The nanobody covered a mixed surface on a bacterial virulence factor domain-containing protein, supplied here as a sequence that may be a single domain. That surface joined helices, a short loop and neighbouring strands. All structures and effects described here came from computation, and none was measured experimentally.

Target sequence: MQEFLARISQRRAASRSGRLRGSGILTRYQILYWKTVPAQVKVFPESGRPLTRLMPDRFQAEIDRMAMEQGLAGTDDYLNQWQWTAKLERSGNPAQVLEALIQELEAEWNSRSSE

Starting nanobody: QVQLVESGGGLVQPGGSLRLSCVDSRSNFSTSELNWYRQAPGKERELVAALLLAGSQNYADSVKGRFTISRDNAKNTVYLQMRDLKPEDTAVYYCNLVNPFTKKRTPWGQGTQVTVSS

Computed backbone of the complex, before any changes:
């Protein structure tokens, strides 16, 4: 579990080192996971409150299914599976970053389920 | 700070029914996982029922088919409908809400006593 979050942070840091590709703003963000399932994205504007968005409903449905299957529902172990990534950054304003992250996470998830 | 208030317990005969209620006055009820636990004297608190965020229901094997968890978001209330009660169901029953985004449970309330006795 911690290894997964570290791998996600490493992959996203490498993928988004492209600050050299443009002169755009860097926006900080975090992703909330339950085990390996993304559930929510949070982005941090330079001023104002963080912006949050839930992943589409099917992601929470999958979390429910996994928790039931693994006997975790209603336990402390279930609660302990919710983890935020470290704060990461990428090019774009907060709204652009939020939308791009949702789309990328959906695409990544879809490629996992095709297997 | 207002906490969860359990109610609906009492003394019933074996085979009887009760409906437990739990009212939460806080504003984030609809985004919480809802749970019922019970604790018999000298025993650890155990999960009885859970209602997950997408609506899946989980029950302890000992109550499956007899107990039903449900929610009413308009009243900020979670219910536990108990049927075919048995002496081994005797315990103090607690509700508990879990906020998945903060990973925090609500503080435990005083609970409501259920006693199943002839």
């Amino acid at each position: 579990m911690q290894e997964f979050l570290a791998r996600i942070s490493q992959r996203r840091a490498a993928s988004r080192s492209g600050r050299l590709r443009g002169s755009g703003i860097l926006t900080r963000y975090q992703i909330l996971y339950w085990k390996t399932v993304p559930a929510q994205v949070k982005v941090f504007p330079e001023s104002g409150r963080p912006l949050t968005r839930l992943m589409p409903d099917r992601f929470q449905a999958e979390i429910d299914r996994m928790a039931m299957e693994q006997g975790l529902a209603g336990t402390d172990d279930y609660l302990n599976q919710w983890q935020w990534t470290a704060k990461l950054e990428r090019s774009g304003n907060p709204a652009q970053v939020l939308e791009a992250l949702i789309q990328e996470l959906e695409a990544e998830w879809n490629s996992r389920s095709s297997e | 700070q207002v906490q969860l208030v359990e109610s609906g317990g009492g003394l019933v005969q074996p085979g009887g029914s009760l409906r437990l209620s739990c009212v939460d006055s806080r504003s984030n009820f609809s985004t919480s996982e809802l749970n019922w636990y019970r604790q018999a004297p000298g025993k650890e608190r155990e999960l009885v029922a859970a209602l997950l965020l997408a609506g899946s229901q989980n029950y302890a094997d000992s109550v499956k088919g007899r107990f039903t968890i449900s929610r009413d978001n308009a009243k900020n209330t979670v219910y536990l409908q108990m049927r075919d009660l048995k002496p081994e169901d005797t315990a103090v029953y607690y509700c508990n809400l879990v906020n998945p985004f903060t990973k925090k449970r609500t503080p435990w309330g005083q609970g409501t006593q259920v006693t199943v006795s002839s």

Numbering is sequential along each chain rather than by an antibody scheme. The binder's CDR2 lay along the target helix bearing Q60, D64 and M68. Its CDR1 and framework met the target loop at G74, while CDR3 reached target L79, W82 and W84.

## Variant 1: L53R + R105H

Binder L53, in CDR2, rested against target Q60. R105, in CDR3, formed a salt bridge with target D76 and a hydrogen bond to the target's G74 backbone. The pair was predicted to be harmless but no help, so the starting design remained the running best. R53 hydrogen-bonded to target Q60 and reached W82, while H105 traded the arginine's polar bonds for contact with target L79. Gains and losses may have cancelled.

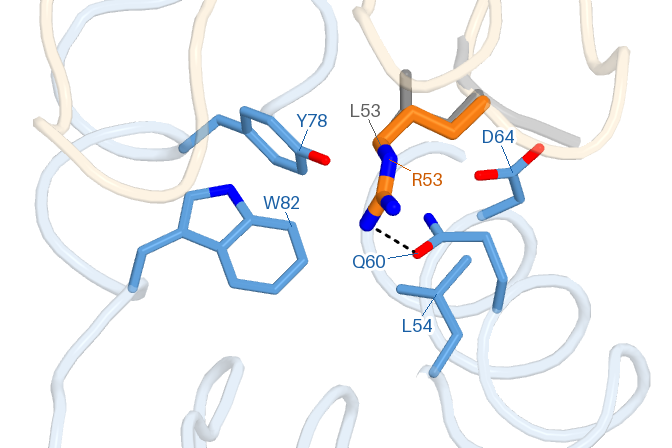
L53R near target Q60 and W82, with the old side chain gray, the new one orange and target residues blue. In every panel, a dashed line is a polar contact in that particular model; the text counts only contacts that most of the models share.

## Variant 2: A54F + G55K

These small CDR2 residues both hydrogen-bonded to target D64 through their backbones, and A54 also touched target Q60 and A61. Enlarging both was predicted to weaken binding greatly. No reliable complex emerged, perhaps because a turn lying so close to the helix had little room for bulk.

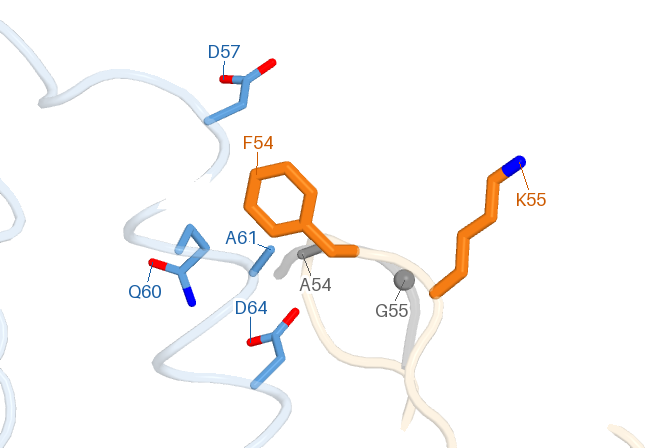
A54F and G55K beside target Q60, A61 and D64.

## Variant 3: L52F + K103G

Binder L52, in CDR2, nestled against target D64, M68 and A73. K103, in CDR3, lay across target L79 and W82 and hydrogen-bonded to the latter's backbone. These replacements were predicted to be severely damaging, and the binder's position became uncertain. A rigid ring may have fitted the leucine's space poorly, and glycine left no side chain to cover the target tryptophan.

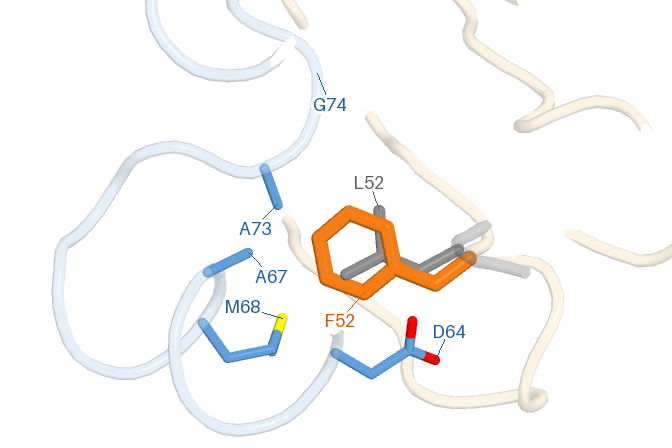
L52F, laid onto the earlier design's pose, near target D64, M68 and A73.

## Variant 4: L52D + N58K

Binder L52 shared target M68 and A73 with N58, another CDR2 residue, which also hydrogen-bonded to the A73 backbone. Changing both was expected to reduce affinity sharply. The model found no dependable binding arrangement. Aspartate would have put a negative charge beside target D64 and against nonpolar groups, a plausible liability.

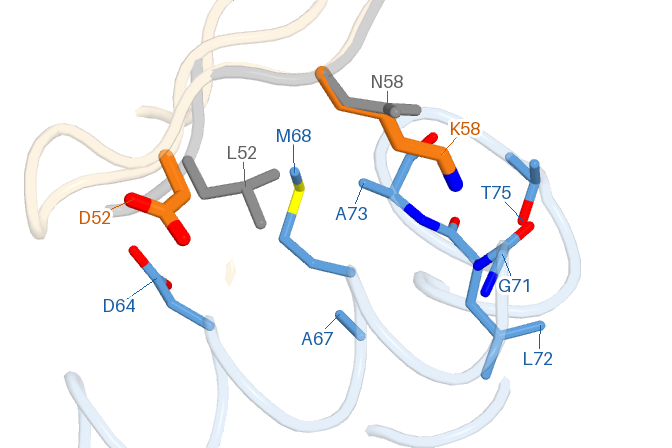
L52D and N58K, laid onto the earlier design's pose, near target D64, M68 and A73.

## Variant 5: S56A + F101Y

In CDR2, S56 touched target D64 and M68, bonding to D64 through both backbone and side chain. In CDR3, F101 contacted target L32, Q40 and L54, and its backbone bonded to target W84. The combination was predicted to strengthen binding and became the running best.

A56 kept the backbone bond and both neighbours, suggesting that the serine hydroxyl was dispensable and a methyl group suited the nearby methionine. Y101 settled against target L32 and W82, and binder E33 gained a hydrogen bond to target Y78. Neither replacement could be credited alone.

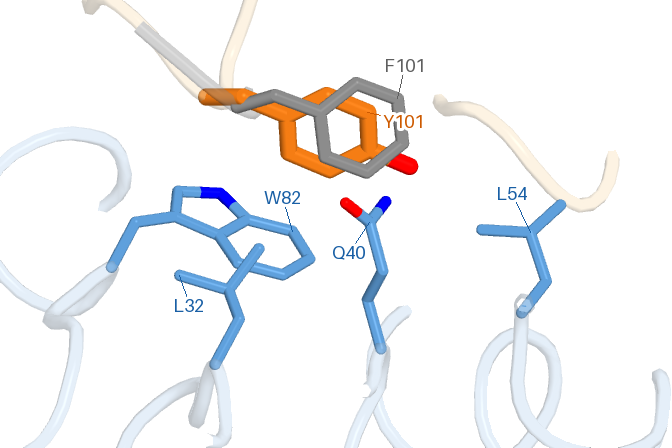
F101Y among target L32, Q40, L54 and W82.

## Variant 6: Y101R + K103Y

Binder Y101 leaned on target L32 and W82, and K103 on target L79 and W82. Their replacement was predicted to be tolerated, without displacing the running best. R101 made no lasting contact, but Y103 covered target L32 and W82 and hydrogen-bonded to Q40. The new ring seemed to take over the old one's job, although binder E33 lost hold of target Y78.

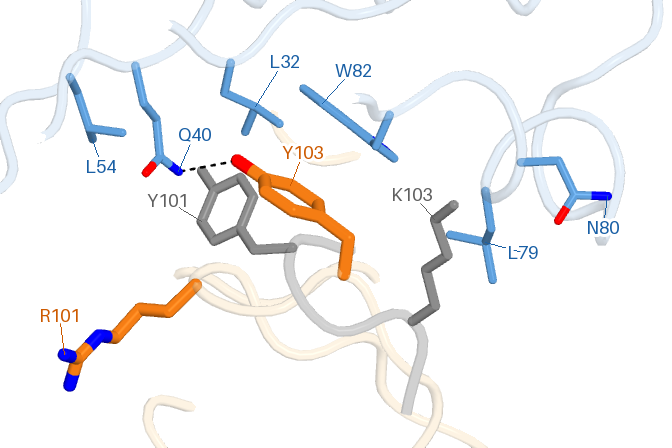
K103Y and Y101R near target L32, Q40 and W82.

## Variant 7: A54H + V98W

Binder A54 sat against target Q60, A61 and D64, while V98, in CDR3, touched target L79. The larger residues were predicted to be harmful. H54 additionally reached target D57, and W98 added target Y78 and W82, but binder E33 lost its bond to Y78 and K103 left L79. The bulk may have disturbed neighbours that already fitted well.

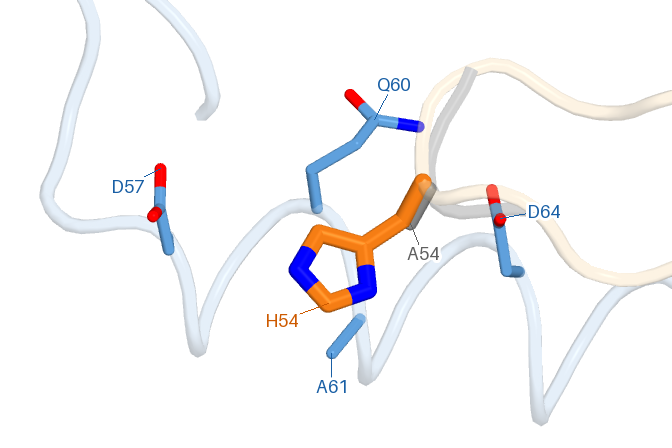
A54H beside target D57, Q60, A61 and D64.

## Variant 8: A56D + N58I

Binder A56 lay against target D64 and M68, and N58 bonded to the target's A73 backbone. This pair was predicted to weaken binding drastically, leaving no credible docked structure. D56 would have brought like charges together at target D64, and isoleucine could not supply the asparagine's hydrogen bond.

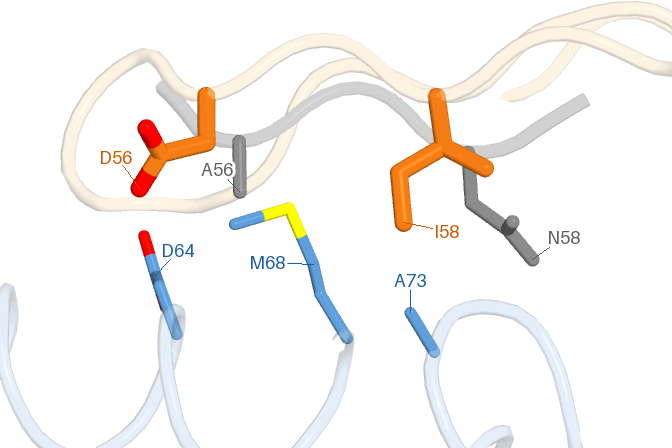
A56D and N58I near target D64, M68 and A73.

## Variant 9: Q57T + Y101F

Q57, in the binder's CDR2, only grazed target M68, whereas Y101 contacted target L32 and W82. A large drop in affinity was expected, and the complex could not be modelled with confidence. The contacts did not explain this. Phenylalanine had worked at 101 in the starting model, which cast some suspicion on T57.

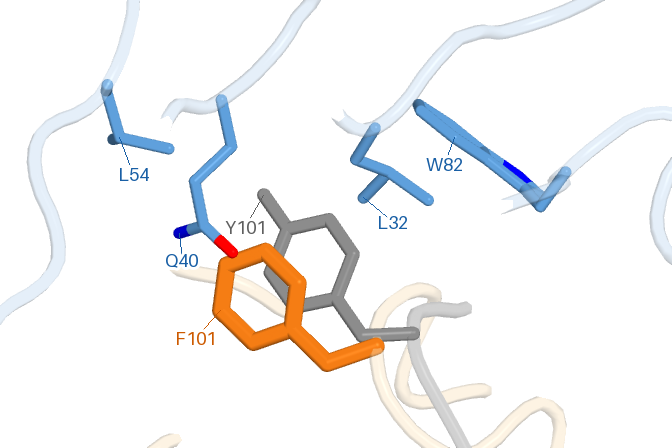
Y101F near target L32, Q40, L54 and W82.

## Variant 10: G55A + N58S

The backbone of binder G55 bonded to target D64, and N58 contacted target M68 and A73. These modest replacements were predicted to leave binding essentially unchanged and were not kept. A55 preserved the backbone bond, while S58 touched only M68. The turn apparently had room for a methyl group, and the bond to target A73 did not seem essential.

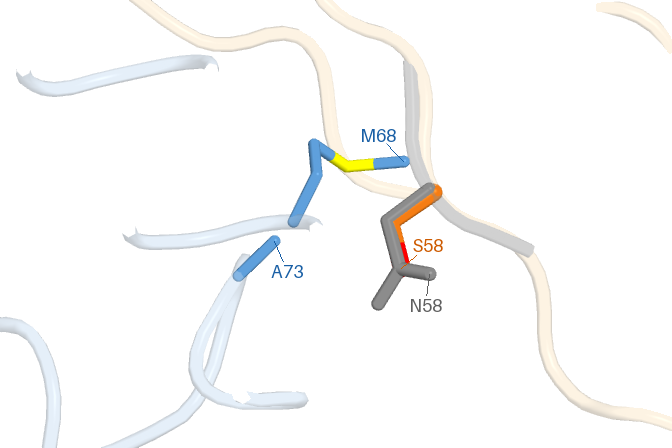
N58S beside target M68 and A73.

## Variant 11: L52T + Y101F

In the running best, binder L52 touched target D64 and A73, and Y101 touched target L32 and W82. The variant was predicted to be highly damaging, with no trustworthy placement on the target. Shorter, more polar threonine may have filled the leucine's space poorly, though a cost from losing the tyrosine hydroxyl could not be excluded.

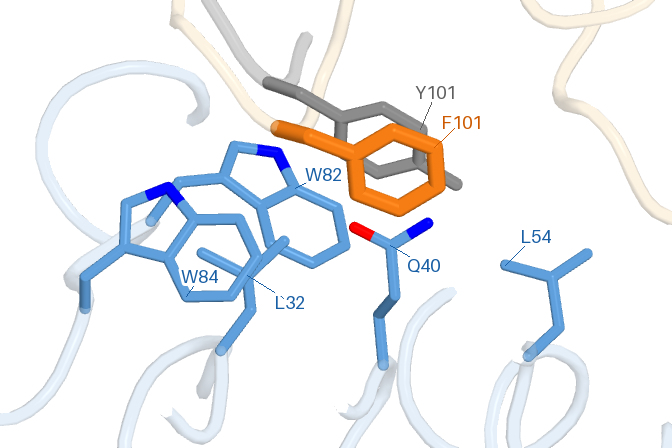
Y101F near target L32, Q40, W82 and W84.

## Variant 12: K103I + K104E

Binder K103 lay on target L79 and W82 and bonded to the W82 backbone, while its CDR3 neighbour K104 had no persistent contact. The pair was expected to enhance affinity and was carried into a new running best.

I103 rested on target L32 and W82, a nonpolar patch that plausibly suited it better than a charged residue. E104 remained out of contact, although the change in charge may have mattered. Binder P100 left target W82 and bonded through its backbone to Q40, R105 engaged target G74 and L79, and E33 lost target Y78.

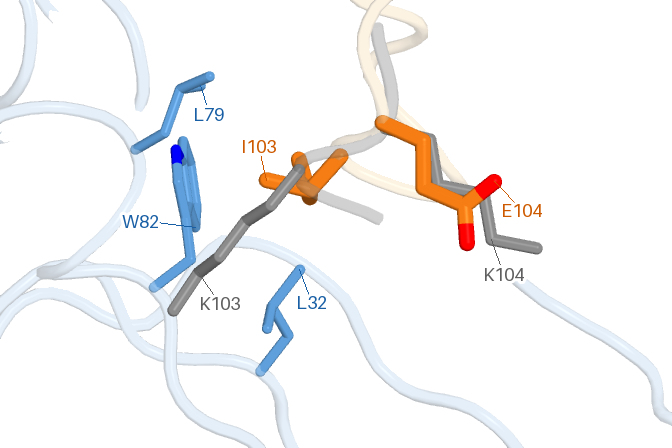
K103I and K104E, with the old binder laid onto the new pose, near target L32, L79 and W82.

## Variant 13: L53I + Y101W

Binder L53 touched target Q60. Y101 by now lay against target T52 and L54, its backbone bonded to target Q40. These replacements were predicted to be advantageous, and both joined the running best.

I53 retained the Q60 contact. W101 lay against target K42 and W84 and made a backbone hydrogen bond to W84. Its broad indole ring probably suited the lysine's aliphatic stem and the neighbouring tryptophan, though its contribution was not isolated. Binder E33 regained target G74 and Y78, and A50 reached target A73, while P100 and R105 gave up their bonds to target Q40 and G74.

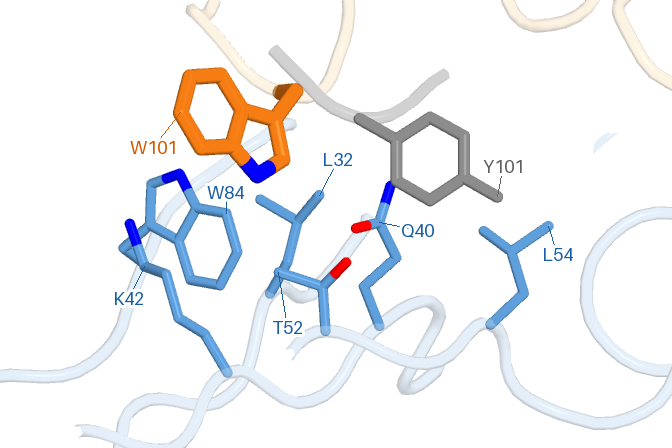
Y101W among target Q40, K42, T52, L54 and W84.

## Variant 14: Q57T + W101Y

Binder Q57 brushed target M68, and W101 engaged target K42 and W84. Replacing them was predicted to weaken binding substantially. T57 remained marginal, while Y101 returned to target T52 and L54. Binder E33, A50 and A56 also lost interactions with target G74, A73 and D64, respectively, suggesting that the whole interface had shifted.

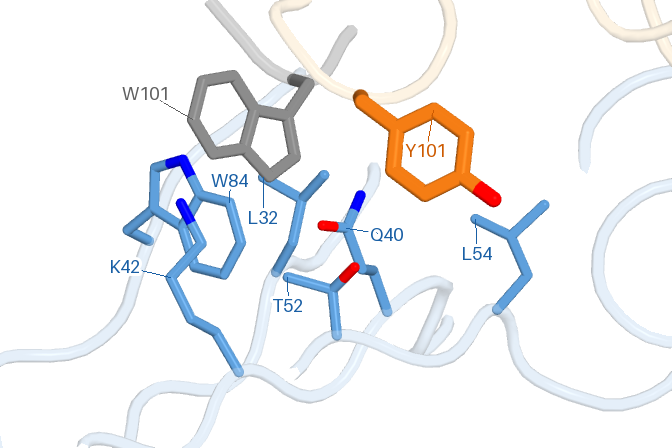
W101Y near target K42, T52, L54 and W84.

## Variant 15: I53L + Q57T

Binder I53 contacted target Q60, with Q57 at the fringe of target M68. This pair was predicted to be very harmful. The new side chains kept the same partners, yet binder E33 and A50 lost their contacts, and W101 picked up target Q40 and L54. Q57T had now accompanied a steep decline each time it appeared. Threonine's branching may have altered the shape of CDR2, but it was never tested alone.

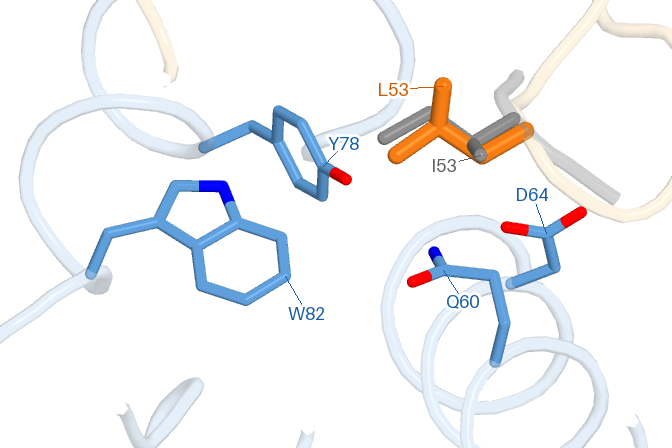
I53L near target Q60, D64, Y78 and W82.

## Variant 16: L52V + W101I

Binder L52 was surrounded by target D64, M68, A73 and Y78, and W101 lay on target K42 and W84. Shrinking both was expected to reduce affinity severely. No convincing complex was obtained. Both new residues were hydrophobic, so lost reach and shape were the likelier problem.

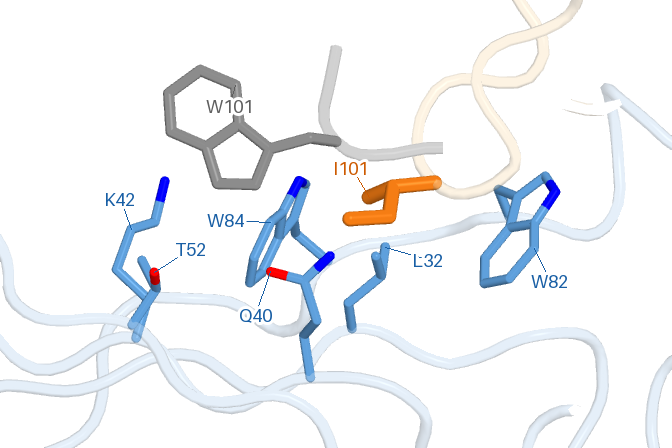
W101I, laid onto the earlier design's pose, near target Q40, K42 and W84.

## Variant 17: L52I + N58D

Binder L52 occupied the space between target D64, M68, A73 and Y78, while N58 adjoined M68 and A73. Although each replacement preserved size, together they were predicted to be strongly damaging. I52 now touched target Q40, and D58 formed a salt bridge with target K42, placing CDR2 on a different patch. Altered branching or the new charge may have disfavored the original fit.

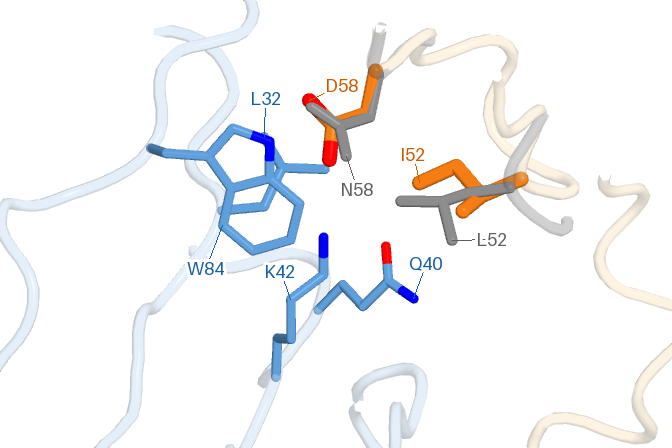
L52I and N58D, with the old binder laid onto the new pose, near target Q40 and K42.

## The resulting design

The best design was variant 13, carrying L53I + S56A + F101W + K103I + K104E relative to the start. It was predicted to bind far more strongly, with a confidently modelled interface.

Final nanobody: QVQLVESGGGLVQPGGSLRLSCVDSRSNFSTSELNWYRQAPGKERELVAALLIAGAQNYADSVKGRFTISRDNAKNTVYLQMRDLKPEDTAVYYCNLVNPWTIERTPWGQGTQVTVSS

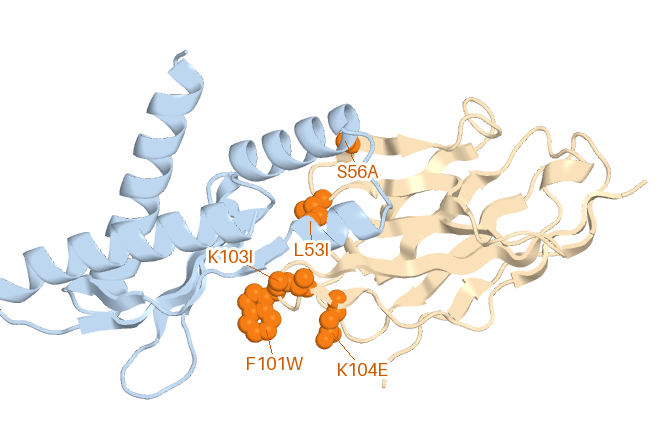
The whole final complex, with the target pale blue, the binder pale orange and side chains that differ from the start as orange spheres.

## What the target wants

The predictions favored a compact CDR2 turn, with small residues at binder positions 54 to 56 presenting backbone hydrogen bonds to target D64. They also favored leucine at 52, among target D64, M68, A73 and Y78, and accommodated isoleucine at 53 against target Q60. Binder E33 and Y37 held the target's G74 backbone, and a neutral polar residue suited position 58.

On the strands, the favored arrangement was tryptophan at binder 101 against target K42 and W84, with hydrophobic isoleucine at 103 over target W82. Binder V98 covered target Y78 and L79, and R105 paired with target D76, although that salt bridge appeared replaceable.

The predictions argued against replacing binder L52, adding bulk at 54, placing acidic residues near target D64, putting a charge at 58 or introducing threonine at 57. Because every variant changed two positions, these preferences remained inferences from paired replacements.